Interviewer: This site asks a binder to do several things at once. There is a greasy patch to cover, there are acidic side chains close to it, and there are target strands whose backbone can pair with a strand from the binder. The target is a DUF72 domain-containing protein from Carnobacteriaceae, and the binder is a 74-residue minibinder.
Target: MITIGLTGWSDHETIAPDQKRKLPDYAGHFPVVELDTSFYAIPSEKNVQRWLVLTPEEFQFIPKAYGPMTTHARRPEETRSLDELFALYLKVFRPMVESNKVKAFLFQFPPLFSCVRENVDYLRKVRKLMGDLPIAVEFRHKSWFAEEFKEGTLQFLSDMHFINVVVDQPQTPDNSVPFVPV
Starting binder: MSRERIKIEDPDDEYELTLSWETLPNGTQMIVLPIRDKKGKSGKLIAFADIENDDDLREVVEIIERFLELFRRR

Folding the sequences together gives this model.
Amino acid sequence: MITIGLTGWSDHETIAPDQKRKLPDYAGHFPVVELDTSFYAIPSEKNVQRWLVLTPEEFQFIPKAYGPMTTHARRPEETRSLDELFALYLKVFRPMVESNKVKAFLFQFPPLFSCVRENVDYLRKVRKLMGDLPIAVEFRHKSWFAEEFKEGTLQFLSDMHFINVVVDQPQTPDNSVPFVPV
Amino acid sequence: MSRERIKIEDPDDEYELTLSWETLPNGTQMIVLPIRDKKGKSGKLIAFADIENDDDLREVVEIIERFLELFRRR
């Protein structure tokens, strides 16, 4: 089975020309959406409830984890502990989980998050803090799938019940992997 | 493990998606593909797919390629 969606619902003028109806219009075309704005701020409980009301029962969300939860740099004013952030994030999204409308939580890690023991231990902490909830993990550092680590990474993702995020590399010249095709 | 390439129909850039699967208990993968619409506006296509064999992989590739063709025409 394959389920296709996009990131966000307000940036697709072809699908949602009326700004008052952006999410309902999107949900008429796609069964799933990646919610990226939660990376920049944990959303309000009111917004989550509104998104649930505006979408059909079968519709699915992929909420992106708030940046500090994936080791991205914090703004100076973000002083809450990691445990507090996870607790608040899960509290806010609980109605979506209880409505069976979370396809997976997307944990996209920064480019410096390499395959080392400290980062593997952090992923174990993520699994623990998220309980049994579905998690998709997106790595940006090449080490996770380098030949010497690839088998271990895949076994680890399987052991943790993480969904692997497959990201292709663009062939544009700037910061991509060197010129060698696949 | 198999690798499959999906050629993105983008007149200015050609992107190749390398899909691979490993023996995983759940078999589910999330695929993220950068796309551009006809106006050049950037976005991402996301797909959740259960891939257990070569036939599943071919079906996933065909569906993604068909979607990209229709998306770019709109």
How should the outcomes be read?

Designer: As predictions. The structures are computed models, and whether a substitution helps, hurts or leaves binding alone is also a computed judgment, not a measurement. Each trial starts from the template, the best design so far.

Interviewer: Begin with M30R, in the binder's third strand.

Designer: Met30 packs on the target's Ile62, Leu106 and Val165, and its backbone pairs with Asn164 and Val166. The substitution is predicted to be severely damaging, so the template stays. The model offers no reliable placement for Arg30. The likely reason is that a charged side chain suits this greasy pocket poorly.

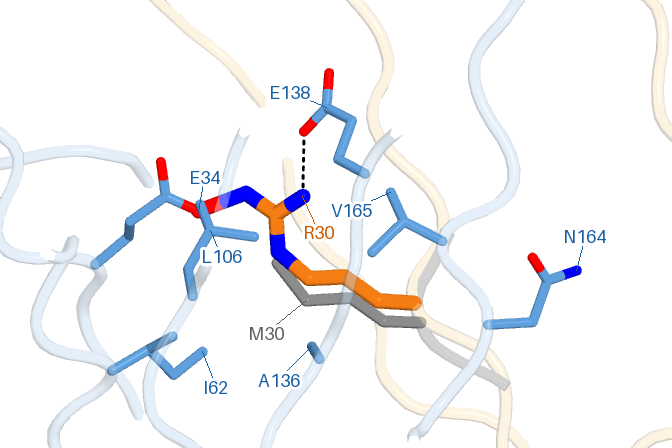
Close-up of M30R, with the old side chain gray, the new one orange, and target residues including Glu34, Ile62, Leu106, Glu138 and Val165 blue. Dashes in these pictures mark polar contacts in a single prediction; the text goes by what most predictions agree on, which may be fewer bonds.

Interviewer: Next come four together: L17V, I46E, A49L and F71I.

Designer: Leu17 packs on the target's Asp168. Ile46 pairs with Gly5 through its backbone and packs on Gly5, Leu6 and Glu34. Ala49 lightly touches Met1 and Ile2, and Phe71 grazes Leu6. The set comes out far behind in the prediction, and the template is kept. No new contacts can be read with confidence. An acidic residue near Glu34 is a plausible culprit, but this trial can't isolate it.

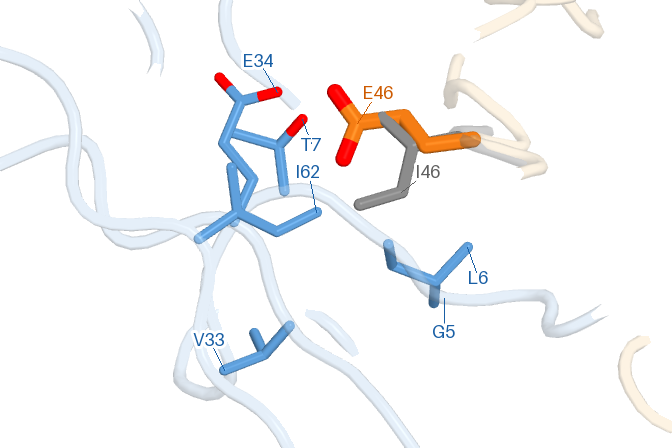
Close-up of I46E beside the target's Gly5, Leu6, Thr7, Val33, Glu34 and Ile62.

Interviewer: And E16Y, E22K, A49L and F71L?

Designer: Glu16 makes a hydrogen bond from its backbone to Asp168, and Glu22 sits at the edge of Lys150. Ala49 and Phe71 have the same light contacts as before. The modelled interaction gets weaker, so nothing carries forward. The new arrangement is too uncertain to interpret. E22K may set two positive charges near each other, though any of the four could be responsible.

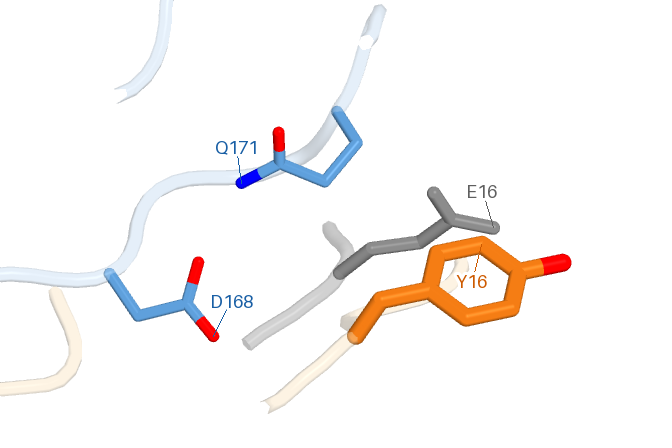
Close-up of E16Y beside the target's Asp168 and Gln171.

Interviewer: K39T changes a loop residue on its own.

Designer: Lys39 forms a salt bridge with the target's Glu13. Its replacement is predicted to be tolerated, with binding about level, and the template is unchanged. Thr39 only brushes Glu13. That suggests the salt bridge adds little to the predicted binding.

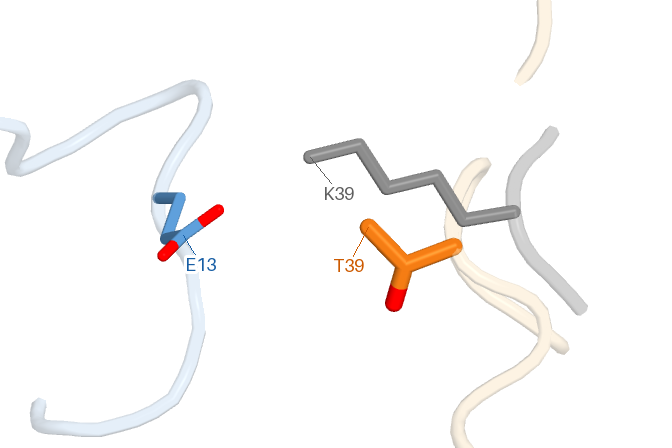
Close-up of K39T beside the target's Glu13.

Interviewer: What about V32L, I46L, A47F and F48W, all in the two central strands?

Designer: Val32 packs on Val165 and pairs with Val166. Ile46 has the contacts already described, and Ala47 packs on Ile2. Phe48 pairs with Thr3 and packs on Ile62, Lys103, Ala104 and Ile163. Together the substitutions are predicted to diminish binding greatly, and the template holds. The model settles on no dependable pose. All four residues stay hydrophobic, and three of them clearly grow, so crowding is a reasonable suspicion.

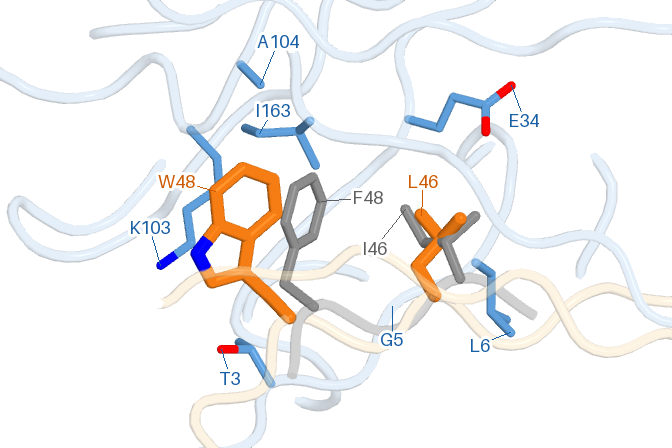
Close-up of F48W and I46L beside target residues including Thr3, Leu6, Glu34, Lys103 and Ile163.

Interviewer: Now K44Y alone.

Designer: Lys44 pairs with Thr7 through its backbone, packs on it, and forms a salt bridge with Glu34. With tyrosine there, the design comes out behind in the prediction, and the template remains. Tyr44 keeps both contacts with Thr7 but has no positive charge to offer Glu34, which probably explains the loss.

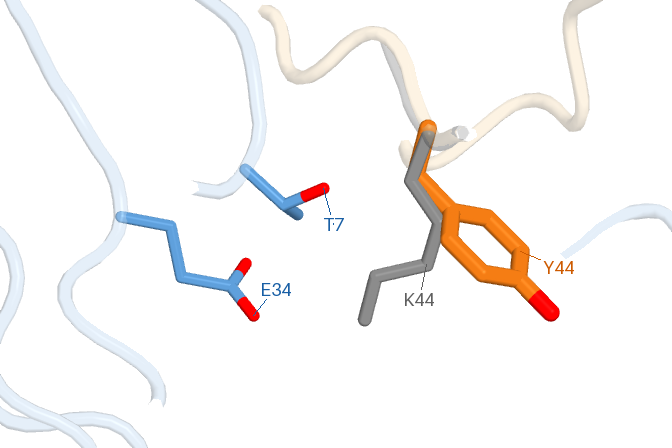
Close-up of K44Y beside the target's Thr7 and Glu34.

Interviewer: The following set is D13L, N26S, L45A and A49G.

Designer: Asp13 grazes Thr172, Asn26 has no steady contact, Leu45 packs on Ile4, and Ala49 lightly touches Met1 and Ile2. The prediction is for weaker binding, and the template stays in place. Ala45 merely skims Gly5 and Leu6, and the whole pose shifts. The smaller side chain at 45 likely gives up useful greasy contact, but its share of the loss is unknown.

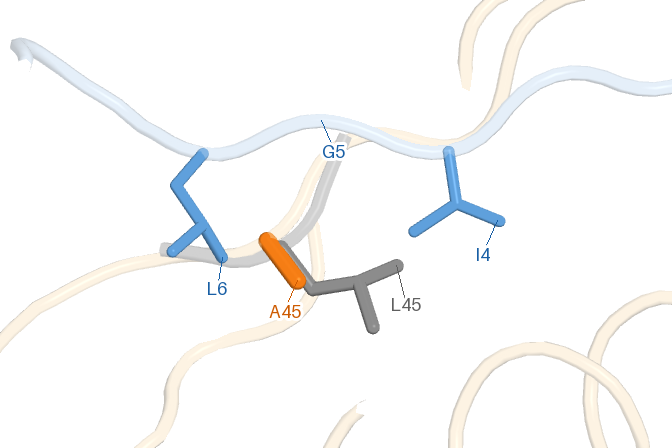
Close-up of L45A beside the target's Ile4, Gly5 and Leu6.

Interviewer: Then Q29V, K44R, I46V and F48V.

Designer: Gln29 lightly touches Ile163, Asn164 and Val166. Lys44, Ile46 and Phe48 have the contacts given earlier. This group comes out ahead in the prediction and becomes the new template. Val29 packs on Val166, while Arg44 keeps its bond to Glu34 and adds a salt bridge with Glu138. Val46 loses Leu6, and Val48 keeps only Lys103 of its packing partners. The extra salt bridge may help, but the four can't be separated.

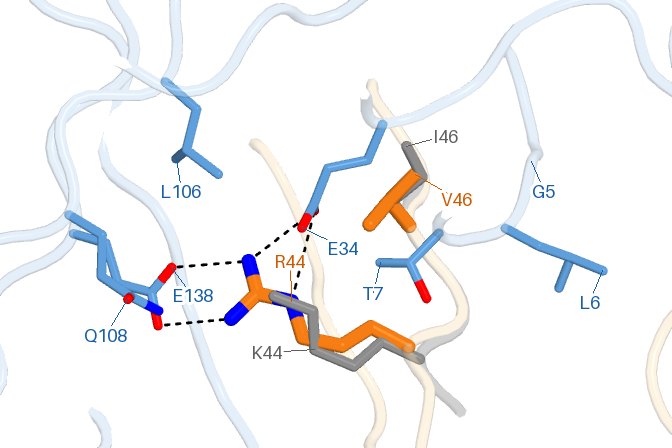
Close-up of K44R and I46V beside target residues including Gly5, Thr7, Glu34, Leu106 and Glu138.

Interviewer: V46E returns to position 46, this time by itself.

Designer: Val46 pairs with Gly5 and packs on Gly5 and Glu34. The substitution is predicted to be highly damaging, so the template is retained. Glu46 still pairs with Gly5 and gains a hydrogen bond to Thr7, yet it sits close to Glu34, and the pose shifts. Repulsion between the two negative charges is the likely cause.

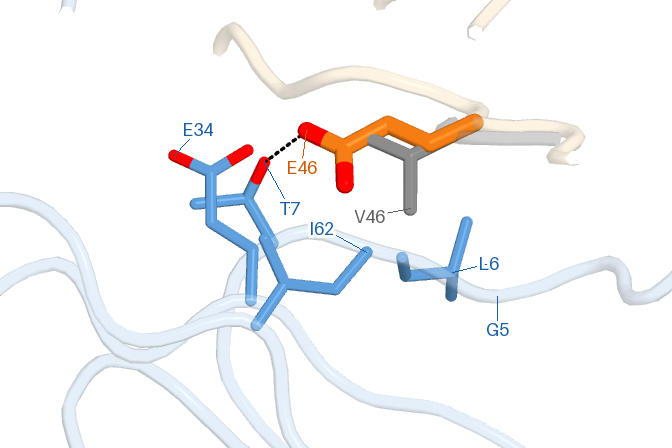
Close-up of V46E beside the target's Gly5, Leu6, Thr7, Glu34 and Ile62.

Interviewer: M1G, at the very start of the binder?

Designer: Met1 just grazes the target's Glu151. The predicted binding holds steady, and the template is not replaced. Gly1 has no steady contact. So little was touched there that a neutral result is unsurprising.

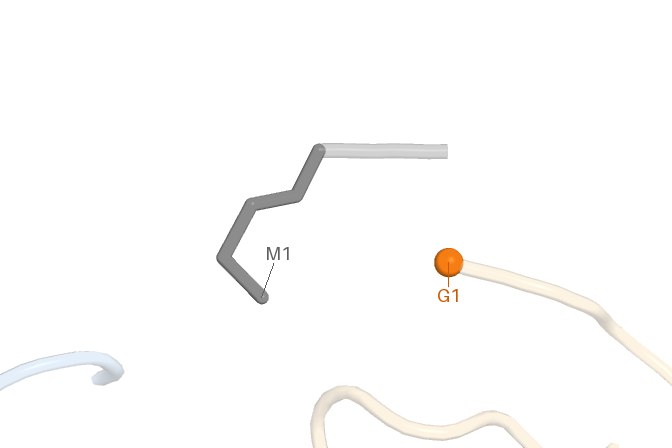
Close-up of M1G, with the old binder laid onto the new pose and no target residue close enough to be drawn.

Interviewer: E9K and T18V come as a pair.

Designer: Neither Glu9 nor Thr18 has a steady contact with the target. The pair is predicted to be advantageous and enters the template. Lys9 still touches nothing, and Val18 only skims Val166. Elsewhere, Pro25 gains packing on Asn164 while Tyr15 loses Asp168. These contacts don't account for the gain.

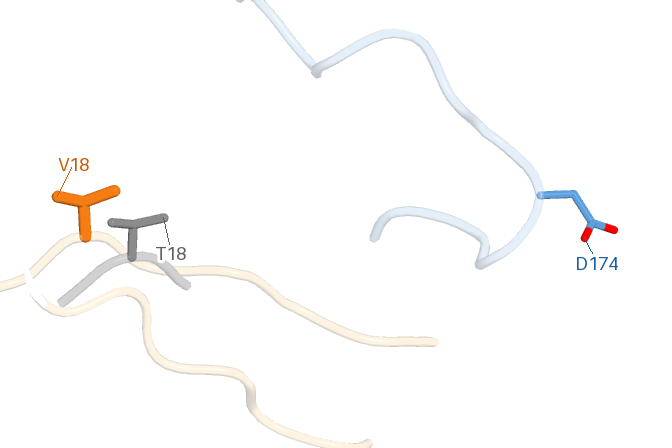
Close-up of T18V beside the target's Asp174.

Interviewer: L19V and A49L?

Designer: Leu19 lightly touches Val166, and Ala49 packs on Ile2. The modelled interaction gets much weaker, and the template stands. Val19 loses its touch, whereas Leu49 still packs on Ile2. The pose also shifts, costing Val29 its packing on Val166 and Val46 its packing on Gly5. A bulkier residue at 49 may be what forces the shift, but the pair leaves that open.

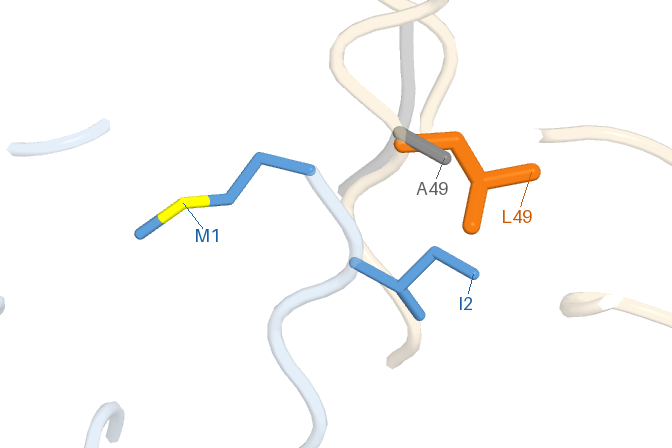
Close-up of A49L beside the target's Met1 and Ile2.

Interviewer: T28Q, in the third strand.

Designer: Thr28 packs on the target's Ile163. The single substitution is predicted to boost binding, so it joins the template. Gln28 keeps that packing, and nearby Asn26 gains a side-chain hydrogen bond to the backbone of Ser158. That new bond may contribute to the gain.

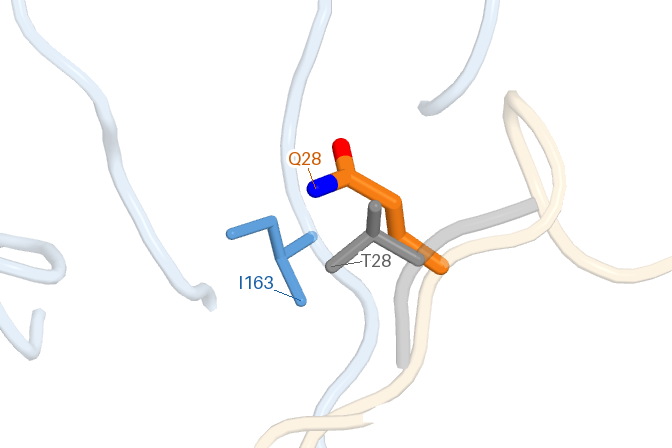
Close-up of T28Q beside the target's Ile163.

Interviewer: Next, E16H, V32K, A47S and F67W.

Designer: Glu16 bonds through its backbone to Asp168. Val32 packs on Val165 and Val167 and pairs with Val166 and Asp168. Ala47 packs on Ile2, and Phe67 on Ile4, Leu6 and Phe30. The group falls far behind in the prediction, leaving the template as it was. Lys32 keeps its old contacts and adds salt bridges with Glu34 and Glu138, and Trp67 keeps its packing. His16 loses the backbone bond, and Ser47 swaps packing for a hydrogen bond to the backbone of Thr3. Those changes don't clearly explain so large a drop.

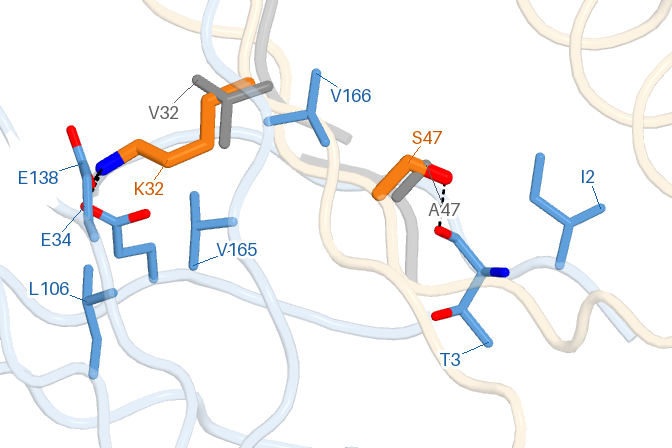
Close-up of V32K and A47S beside target residues including Ile2, Thr3, Glu34, Glu138 and Val165.

Interviewer: And R3W with P25K?

Designer: Arg3 has no steady contact, while Pro25 packs on Leu154, Leu157, Ser158 and Asn164. Together they are predicted to reduce binding, and the template is kept. Trp3 still finds no partner, and Lys25 only brushes Gln155. Losing the packing at 25 is the likelier cause, though the pair was not split.

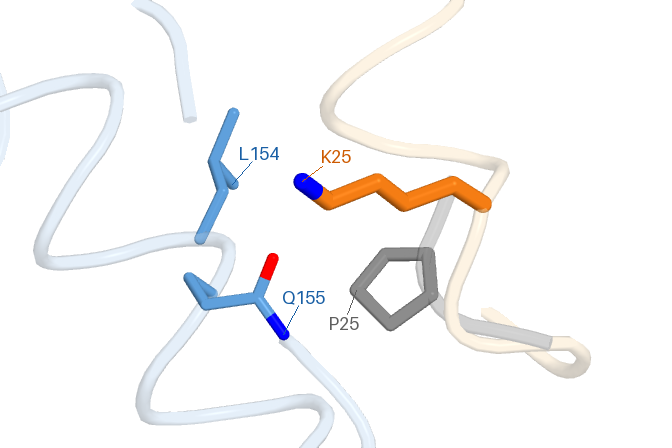
Close-up of P25K beside the target's Leu154 and Gln155, with the old binder laid onto the new pose.

Interviewer: Which design ends up best?

Designer: The template that took in T28Q. It carries Q29V, K44R, I46V, F48V, E9K, T18V and T28Q, and its predicted binding is far stronger than the starting design's.
Final binder: MSRERIKIKDPDDEYELVLSWETLPNGQVMIVLPIRDKKGKSGRLVAVADIENDDDLREVVEIIERFLELFRRR

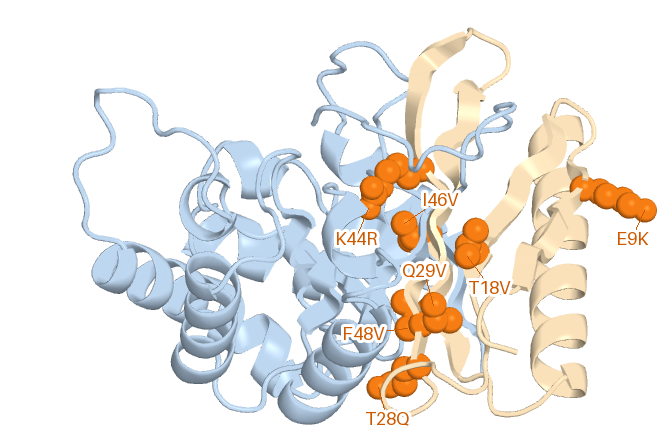
The whole final complex, with the target pale blue, the binder pale orange, and the side chains that differ from the start as orange spheres.

Interviewer: So what does this target want from a binder?

Designer: The predictions favor a greasy, uncharged side chain at 30, against Ile62, Leu106 and Val165, and a positive one at 44, facing Glu34 and Glu138. Position 46 wants a small hydrophobic residue such as valine, and an acidic one beside Glu34 is the clearest thing to avoid. Around these, backbone pairing along strands three and four ties the binder to the target's strands, while Leu45, Ala47 and the helix's Val60, Ile63, Ile64 and Phe67 cover Ile2 and Ile4.

Interviewer: Which lessons are less certain?

Designer: Those from mixed trials. Keeping alanine at 49 looks prudent, since leucine and glycine appear only in sets that fall behind. Proline at 25 and valine at 32 seem worth keeping for similar reasons. Glutamine at 28 is favored on its own evidence, whereas the loop salt bridge at 39 looks dispensable. An added contact is no guarantee either: Glu46 gains a hydrogen bond and Lys32 gains salt bridges, yet both designs are predicted to bind far worse.